# Antibody contacts on glutathione peroxidase

The target is a glutathione peroxidase, from a family of enzymes that reduce peroxides. The site is a cluster of loops flanked by helices, and the binder is an antibody Fv.

Target: MSLYNTQIKTIKGDTTTLGAYQGKVLLIVNVASKCGLTPQYAELEALYKAQAANGLEILGFPCNQFLGQEPGSEDEIQQFCSLTYDVTFPLFSKLEVNGAGRHPLYQQLIAAQPLATANPGGQLKEKLGAKDLLPANDSDIMWNFEKFLVGKNGEVIARFAPDVSVTSELFQAALSKALA

Starting design: VH: DVQLQESGPSLVKPSQTLSLTCSVTGDSKSSNDWSWIRKFPGNRLEYMGYVIEEGITLYNPSLKSRISITRDTSKNQYYLDLNSVTTEDTATYYCANGFADYWGQGTLVTVSA VL: DIVLTQSPATLSVTPGNSVSLSCRASQSEFSYLHWYQQKSHESPRLLIKFVKHLESGIPSRFSGSGSGTDFTLSINSVETEDFGMYFCQQQDLFFATFGGGTKLEIK

Predicted structure:
């Protein structure tokens, strides 16, 4: 039941639980190396550098379910993130966020926050719909770089559409409240 | 350390179907997304389309009524079929991984009567 | 969706001089840009990924820059092995598009 008991595997293959990050505000993001949104790694790293000392942890979960845009092995993903974007926040082993194989972490996140906050004026959902690439259910993860915010007590407090930037006023307001 | 090799005819008559095979060898555990790209005589590159592991295809809209990309996972091969070719389809055809990190050597296909 | 315009179409240069090649994209949202080199009788080769990151094995005389819709490939002190075609490529959410190319030739 507790999110903190959920078992996860680091990108190096070590088994741990979300409880390793207990007491921090967690930003949980499904990520990809070959996506039009992959440049968001730069703003995620900048956010991490700015807020880690204030209790923010960013947890990156590679996922290959959106047009195969994370095809690499865990070693290749780690090298990409380090060499291209200087990522210093934790990365995990590749997992599924939708479908019958949805990882227990994402089952819990989606149950707690069934709908993502839309990006005001954003075009991602329309672009996906035009290509018939929207998921079957409105509660499914829409695309790479969807974001969940978890409060210091382990409560899933917000979910943001993939095209909501972490530099946006919308996201920053939620983050500031969670860190307070 | 992935190698891609195109094979198929070098000459195709107008109105026929151009069929090419891409054979993949080497140590690639990362990508099963395969694309076709062609280079026209004027050096223009055109990304034709790709197929991902789950079988979903995306095609260049200019080709979508004529193009089919398929694969045979047991042979580690994938295929291009381009229907109803004209002389405008004369080009060097390359297979590549879906993100064009690795390219085959290319095969020139001439469409001529 | 994306249209990439490369300029100039042909660039003549004496070895040892430096050059800049331009790529302009019709849109910048949800996309990223790569540079490819194609020498005579060879397949295209990835040079620079994500605007500015050199691919392994590419000489440091190559660099990439740019943001938004305007991107530049620079070659500092061109060597004779650098002559050939250069293409920018932008990948959006779904699909890749190539620019028309710049031919780099000896003056």
């Amino acid at each position: 039941m507790s999110l903190y008991n959920t078992q996860i595997k680091t990108i190096k293959g070590d088994t741990t639980t979300l409880g390793a990050y207990q007491g921090k505000v967690l930003l949980i993001v499904n990520v990809a190396s070959k996506c039009g949104l992959t440049p968001q790694y730069a703003e995620l790293e900048a956010l991490y550098k700015a807020q880690a000392a204030n209790g923010l942890e960013i947890l990156g979960f590679p996922c290959n379910q959106f047009l195969g845009q994370e095809p690499g092995s865990e070693d290749e993903i780690q090298q990409f993130c380090s060499l291209t974007y200087d990522v210093t926040f934790p990365l995990f082993s590749k997992l599924e966020v939708n479908g019958a194989g949805r990882h227990p972490l994402y089952q819990q996140l989606i149950a707690a926050q069934p709908l993502a906050t839309a990006n005001p004026g954003g075009q991602l959902k329309e672009k996906l719909g035009a290509k018939d690439l929207l998921p079957a259910n409105d509660s499914d993860i829409m695309w790479n770089f969807e974001k969940f915010l978890v409060g210091k007590n382990g409560e899933v407090i917000a979910r943001f559409a993939p095209d909501v930037s972490v530099t946006s006023e919308l996201f920053q307001a939620a983050l500031s409240k969670a860190l307070a | 350390d992935v190698q891609l090799q195109e094979s198929g005819p070098s000459l195709v008559k107008p109105s026929q179907t151009l069929s090419l095979t891409c054979s993949v060898t080497g140590d690639s555990k990362s990508s099963n997304d395969w694309s076709w790209i062609r280079k026209f005589p004027g050096n223009r590159l055109e990304y034709m389309g790709y197929v991902i592991e789950e079988g979903i295809t995306l095609y260049n809209p200019s080709l979508k009524s004529r193009i089919s990309i398929t694969r045979d996972t047991s042979k580690n091969q994938y295929y291009l079929d381009l229907n109803s070719v004209t002389t405008e389809d004369t080009a060097t055809y390359y297979c590549a991984n879906g993100f064009a990190d690795y390219w085959g050597q290319g095969t020139l296909v001439t469409v001529s009567a | 969706d994306i249209v990439l315009t490369q300029s100039p179409a042909t660039l003549s240069v004496t070895p040892g001089n430096s050059v800049s090649l331009s790529c302009r994209a019709s849109q910048s949202e949800f996309s990223y840009l790569h540079w490819y080199q194609q020498k005579s009788h060879e397949s295209p080769r990835l040079l620079i990924k994500f605007v500015k990151h050199l691919e392994s094995g590419i000489p440091s005389r190559f660099s990439g820059s740019g943001s938004g819709t305007d991107f530049t490939l620079s070659i500092n002190s061109v060597e004779t092995e650098d002559f050939g075609m250069y293409f920018c490529q932008q990948q959006d959410l779904f699909f890749a598009t190539f620019g028309g190319g710049t031919k780099l030739e000896i003056k």

The structures and binding effects described here, however plausible, are computed predictions rather than measurements. Numbering is sequential along each chain, and antibody residues are marked heavy-chain or light-chain. Each candidate is compared with the running best, initially the starting design, and its edits are dropped unless it takes over.

## The loops around target Gly36 and Leu67

Candidate 1 changes heavy-chain phenylalanine 99 to leucine and light-chain phenylalanine 30 to leucine, which pushes predicted binding sharply downward. Heavy-chain Phe99, in CDR3, rests on target Lys34, Gln69 and Pro71. Light-chain Phe30, in CDR1, covers target Leu37, Gln123, Leu124, Lys127 and Asp163. The candidate has no reliable pose, but leucine plausibly covers too little of one or both surfaces.

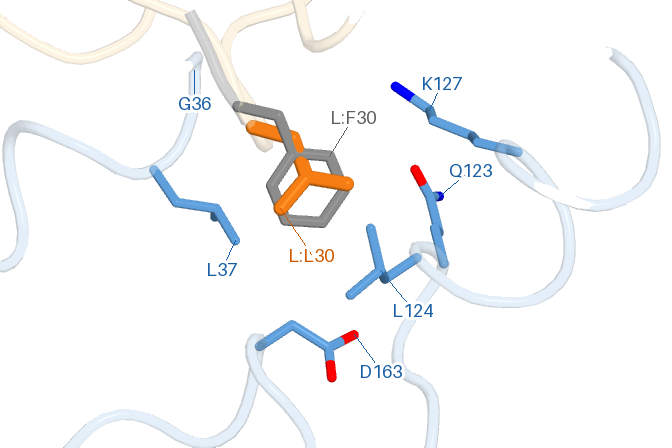
Light-chain phenylalanine 30 to leucine near target Leu37, Gln123 and Asp163, with the old side chain gray, the new one orange and target residues blue. Dashes in these pictures mark polar contacts in a single prediction; some don't hold up in repeat predictions, and the text doesn't count them.

Candidate 2 combines heavy-chain aspartate 33 to histidine, heavy-chain leucine 58 to histidine and light-chain serine 31 to proline. It is expected to weaken the interaction greatly, and its placement is uncertain. Heavy-chain Asp33 grazes target Gly68 and Pro71, while heavy-chain Leu58 lies against target Leu67. Light-chain Ser31 makes a backbone-to-backbone hydrogen bond with target Gly36, which proline, rigid and lacking an amide hydrogen, could disrupt.

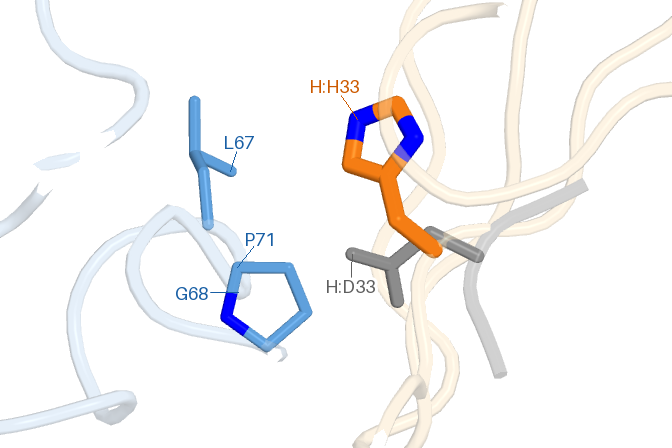
Heavy-chain aspartate 33 to histidine beside target Leu67, Gly68 and Pro71.

Candidate 3 modifies the binder through heavy-chain tyrosine 50 to phenylalanine, heavy-chain leucine 58 to glycine and light-chain glutamate 29 to glycine, and predicted affinity falls steeply. The original heavy-chain pair, in CDR2, meets target Leu67, and light-chain Glu29 brushes target Gln123. No dependable pose emerges; the glycines may cost both packing and loop stiffness.

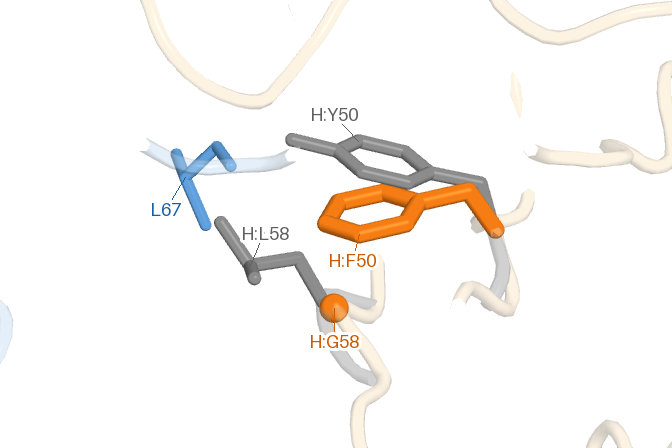
Heavy-chain tyrosine 50 to phenylalanine and leucine 58 to glycine near target Leu67, laid onto the earlier design's pose.

Candidate 4, with light-chain tyrosine 32 to valine and leucine 93 to tryptophan, should bind far less avidly than the running best. Light-chain Tyr32 lies along target Lys34, Cys35, Gly36 and Pro39, hydrogen bonding to the Lys34 backbone. Light-chain Leu93, in CDR3, fits against target Leu124 and Lys127, and its backbone bonds to target Gln69. The new arrangement is unresolved, but valine may be too short or tryptophan too bulky.

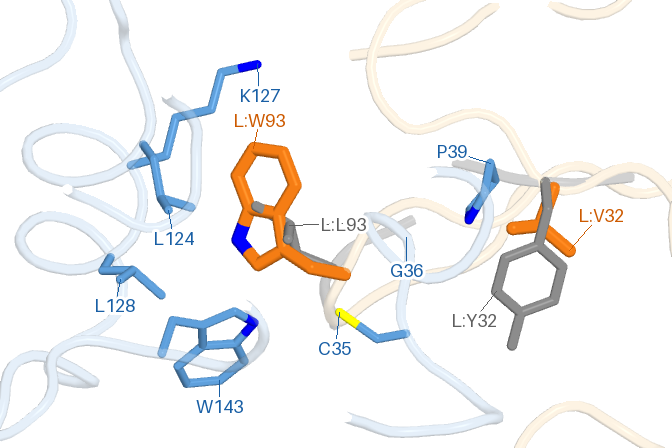
Light-chain tyrosine 32 to valine and leucine 93 to tryptophan near target Gly36, Pro39, Leu124 and Lys127.

Candidate 5 carries heavy-chain aspartate 33 to asparagine and light-chain tyrosine 32 to histidine, which the model suggests hardly affect recognition. The asparagine makes no lasting contact. The histidine still covers target Gly36 and Pro39 and bonds to the Cys35 backbone, while light-chain Gln91 takes over the bond to target Lys34. A smaller polar ring apparently suffices, but the running best stands.

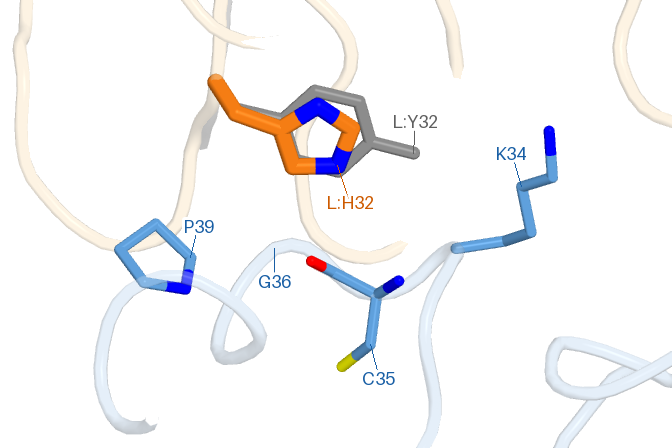
Light-chain tyrosine 32 to histidine beside target Lys34, Cys35, Gly36 and Pro39.

In candidate 6, heavy-chain serine 31 to isoleucine and light-chain glutamate 29 to histidine drive predicted binding far down. The original CDR1 residues touch target Pro71 and, faintly, Gln123, respectively. With no trustworthy pose, these modest contacts do not explain the loss.

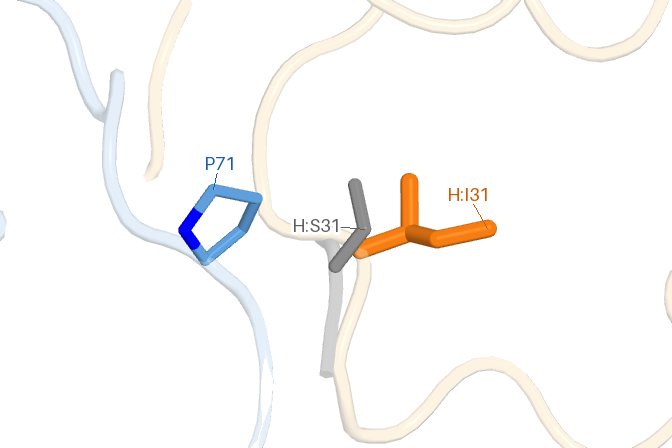
Heavy-chain serine 31 to isoleucine beside target Pro71.

Candidate 7 joins heavy-chain asparagine 32 to glutamate, heavy-chain aspartate 33 to proline and light-chain phenylalanine 30 to tyrosine. It is expected to strengthen the interaction and becomes the running best. The tyrosine keeps most of the ring's packing and adds hydrogen bonds to target Asp163 and the Gln123 backbone, suggesting that a hydroxyl suits this partly polar surface. The glutamate bonds to target Asn64 and meets Gly68 and Pro71, where asparagine had no stable contact. The proline has no firm contact, and light-chain Tyr32 loses its bond to target Lys34. No single edit can claim the gain.

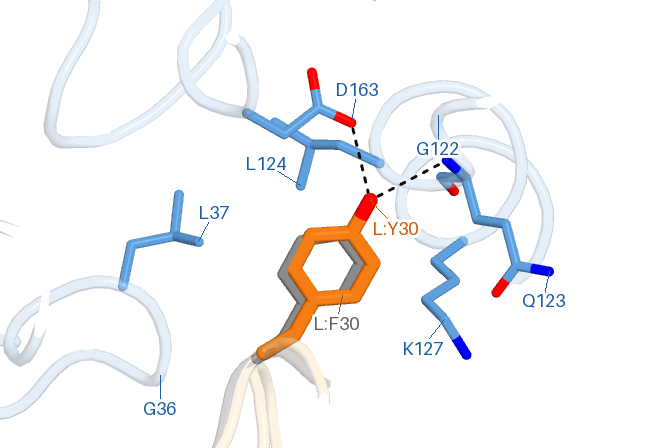
Light-chain phenylalanine 30 to tyrosine among target Leu37, Gln123, Lys127 and Asp163.

## The helical flanks

Candidate 8 alters the light chain through phenylalanine 50 to valine, histidine 53 to serine and phenylalanine 94 to methionine, and predicted affinity falls. In CDR2, valine keeps target Thr84 and Tyr85 but loses Thr38 and Phe80, while serine gives up histidine's bond to the Thr84 backbone. In CDR3, methionine keeps target Lys131 and Leu133 but loses Lys127 and Leu128. A new backbone bond from light-chain Asp92 to target Gly36 apparently cannot offset the thinner packing.

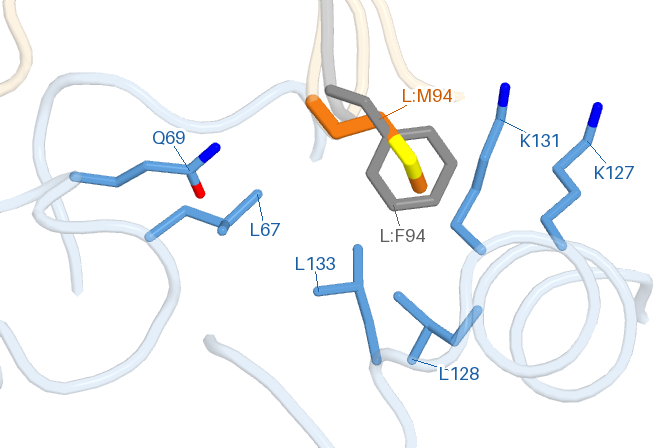
Light-chain phenylalanine 94 to methionine near target Lys127, Leu128, Lys131 and Leu133.

Candidate 9, with light-chain tyrosine 30 to aspartate and phenylalanine 94 to tyrosine, should bind much less avidly. Both original rings lean on target Lys127, and the candidate cannot be placed with confidence. Aspartate removes a ring and may be repelled by target Asp163, while the added hydroxyl may fit poorly near target Leu128 and Leu133.

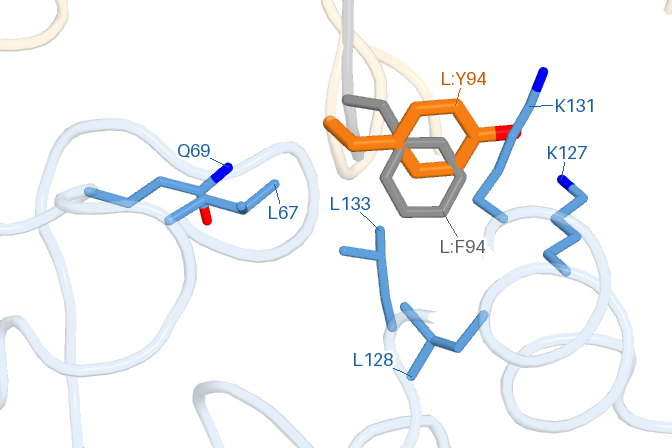
Light-chain phenylalanine 94 to tyrosine near target Lys127, Leu128, Lys131 and Leu133.

Candidate 10 pairs heavy-chain leucine 58 to valine with light-chain leucine 93 to asparagine, which the model suggests severely hinder recognition. Heavy-chain Leu58 by now only skims target Leu67. The pose is uncertain, but asparagine seems a poor match for target Leu124 and the hydrocarbon stem of Lys127, where light-chain Leu93 sits.

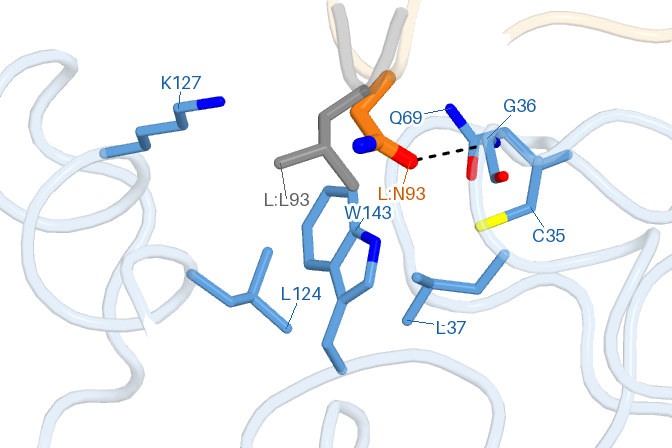
Light-chain leucine 93 to asparagine near target Leu37, Gln69, Leu124 and Lys127.

In candidate 11, heavy-chain isoleucine 52 to serine and light-chain histidine 53 to leucine push predicted binding downward. Serine lets go of target Leu67. Leucine still touches target Thr84, but its side chain cannot hydrogen bond to that backbone. Heavy-chain Glu32 also loses its bond to target Asn64, and fresh packing on target Leu67 and Pro71 from other heavy-chain residues does not seem to compensate.

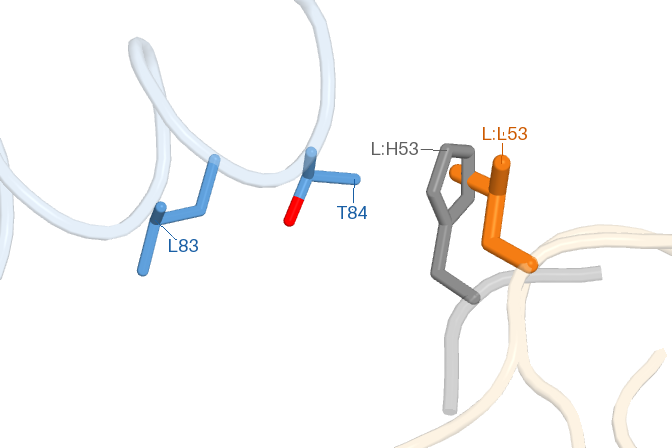
Light-chain histidine 53 to leucine beside target Leu83 and Thr84.

## Target Leu67 and the light-chain CDR1 and CDR3 loops

Candidate 12 changes heavy-chain isoleucine 52 to threonine and leucine 58 to isoleucine. The pair is expected to strengthen the interaction and becomes the running best. Threonine holds target Leu67, perhaps because it keeps isoleucine's branched shape, while the new isoleucine trades a faint touch on Leu67 for one on target Leu133. Heavy-chain Pro33, Ile56 and Phe99 gain packing on target Gly68, Leu67 and Pro71, respectively, though heavy-chain Glu32 loses its bond to target Asn64. The benefit may lie in how the loops settle.

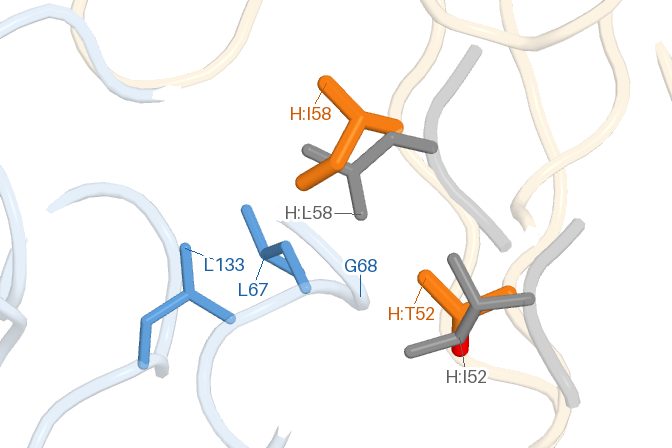
Heavy-chain isoleucine 52 to threonine and leucine 58 to isoleucine near target Leu67, Gly68 and Leu133.

Candidate 13 modifies light-chain CDR3 through aspartate 92 to tyrosine and leucine 93 to phenylalanine, and predicted affinity drops sharply. Tyrosine only grazes target Gln123 and Lys127, as aspartate did Gly36. Phenylalanine keeps target Leu124 and Lys127 but loses Leu37 and the backbone bond to Gln69. Light-chain Tyr30 also leaves target Lys127, which suggests crowding.

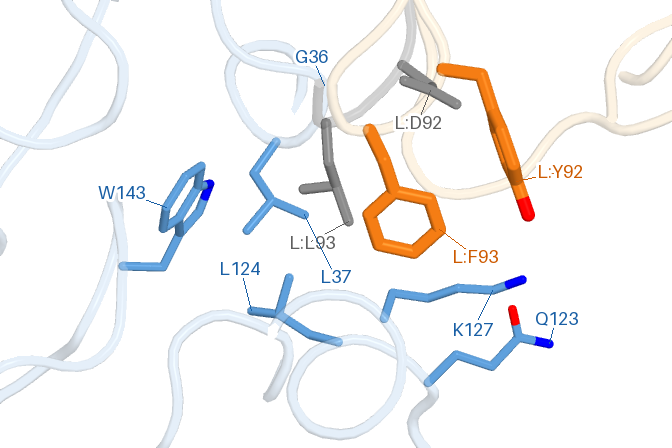
Light-chain aspartate 92 to tyrosine and leucine 93 to phenylalanine near target Leu37, Gln123, Leu124 and Lys127.

Candidate 14, with heavy-chain aspartate 101 to glutamine and light-chain serine 31 to leucine, should bind far less avidly. Neutral glutamine cannot keep the CDR3 salt bridge to target Lys34. Leucine loses the backbone bond to target Gly36, and neighboring light-chain Tyr30 parts from target Gln123. As with proline, replacing this serine may unseat the loop.

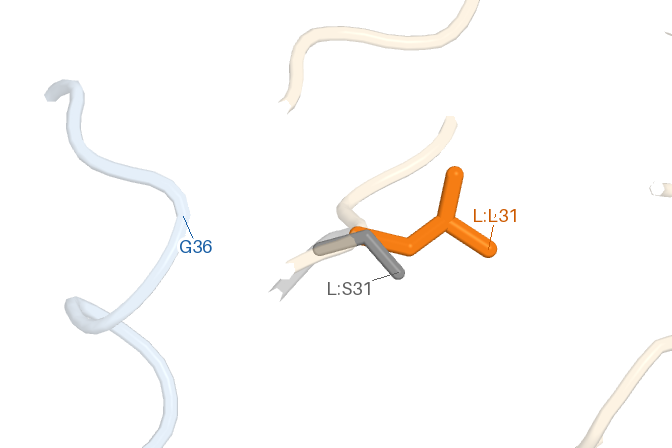
Light-chain serine 31 to leucine beside target Gly36.

Candidate 15 carries heavy-chain threonine 52 to serine and light-chain phenylalanine 94 to glutamate, which the model suggests greatly hinder recognition. Serine again releases target Leu67, as does heavy-chain Ile56. Glutamate forms a salt bridge with target Lys131 but abandons Lys127 and Leu128, so charge seems a poor substitute for the ring. Light-chain Tyr30 and Phe50 gain contacts, but light-chain Ser31 loses its bond to target Gly36.

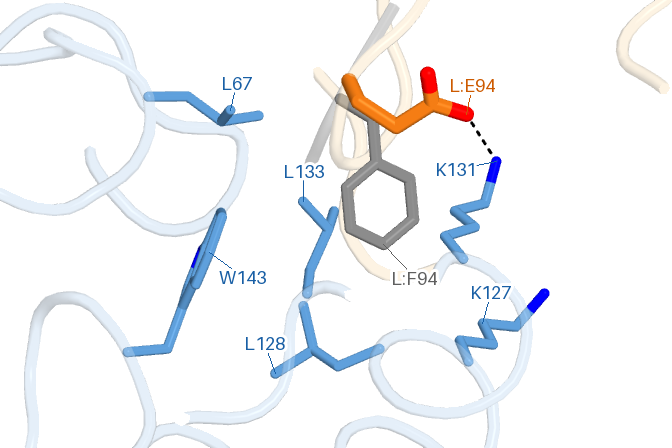
Light-chain phenylalanine 94 to glutamate near target Lys127, Leu128, Lys131 and Leu133.

In candidate 16, light-chain leucine 33 to phenylalanine and glutamine 91 to arginine push predicted binding upward, making this the running best. Neither leucine nor phenylalanine engages the target steadily, and arginine only brushes target Lys34 and Gly36, where glutamine brushed Gly36. Light-chain Tyr30 gains target Leu124, while light-chain Tyr32 loses target Gly36. These contacts do not explain the gain, which may be indirect.

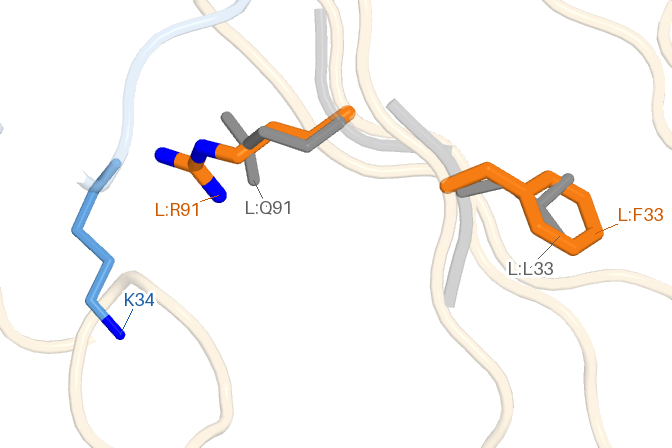
Light-chain glutamine 91 to arginine and leucine 33 to phenylalanine near target Lys34.

Candidate 17 combines heavy-chain threonine 52 to asparagine with light-chain phenylalanine 94 to methionine and is expected to weaken the interaction greatly. Asparagine fails to hold target Leu67. Methionine again reaches only target Lys131 and Leu133, forfeiting Lys127, Leu128 and Trp143. Despite new contacts elsewhere, heavy-chain Pro33 and Ile56 lose their packing and light-chain Ser31 loses its bond to target Gly36, suggesting a wider shift.

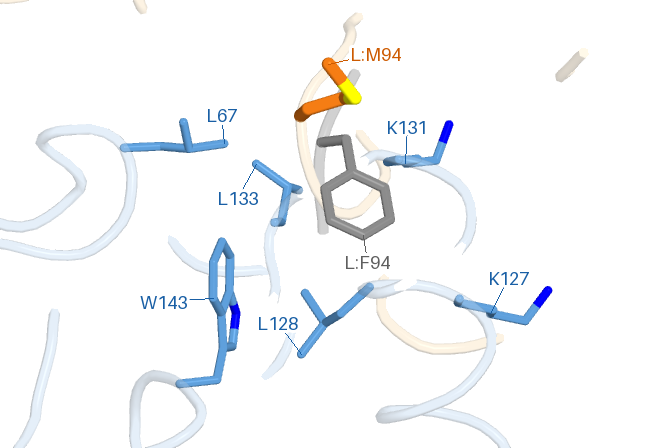
Light-chain phenylalanine 94 to methionine near target Lys127, Leu128, Lys131, Leu133 and Trp143.

## The whole interface

The best design is candidate 16, which accumulates the edits of candidates 7, 12 and 16. Its modelled interface is confident, and it is predicted to bind far better than the start.

Final design: VH: DVQLQESGPSLVKPSQTLSLTCSVTGDSKSSEPWSWIRKFPGNRLEYMGYVTEEGITIYNPSLKSRISITRDTSKNQYYLDLNSVTTEDTATYYCANGFADYWGQGTLVTVSA VL: DIVLTQSPATLSVTPGNSVSLSCRASQSEYSYFHWYQQKSHESPRLLIKFVKHLESGIPSRFSGSGSGTDFTLSINSVETEDFGMYFCQQRDLFFATFGGGTKLEIK

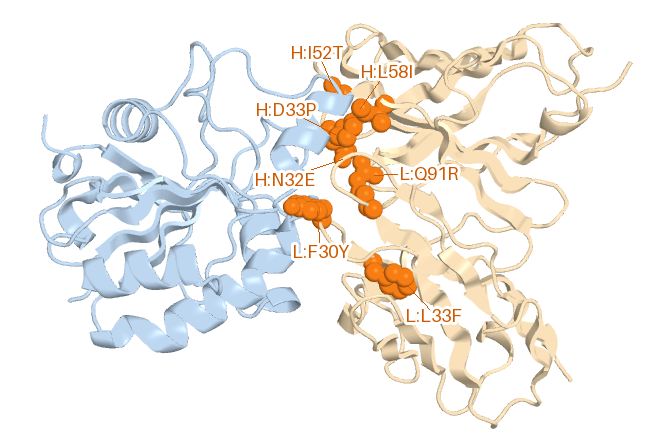
The whole final complex, with the target pale blue, the binder pale orange and side chains that differ from the start as orange spheres.

Because every candidate changes several residues, preferences at single positions remain inferences. On the light chain, the predictions favor Tyr30, whose ring packs while its polar groups reach target Gln123 and Asp163, and Phe94 against target Lys127, Leu128 and Trp143. They favor the moderate hydrophobic bulk of light-chain Leu93 at target Leu124, and a small Ser31 with its backbone bonded to target Gly36. Light-chain position 32 appears to need a ring, either tyrosine or histidine, while light-chain Phe50 and His53 supply packing and a hydrogen bond around target Thr84.

On the heavy chain, the predictions favor branched residues at 52 and 56 against target Leu67, Phe99 across target Lys34, Gln69 and Pro71, and an acidic Asp101 paired with target Lys34. Heavy-chain CDR1 completes the interface with packing on target Gly68 and Pro71 and a salt bridge from Lys29 to target Glu76.

The predictions argue against trading the rings at light-chain 30, 50 and 94 for non-aromatic side chains, making light-chain 93 aromatic or polar, putting proline or leucine at light-chain 31, placing serine or asparagine at heavy-chain 52, and removing the charge at heavy-chain 101.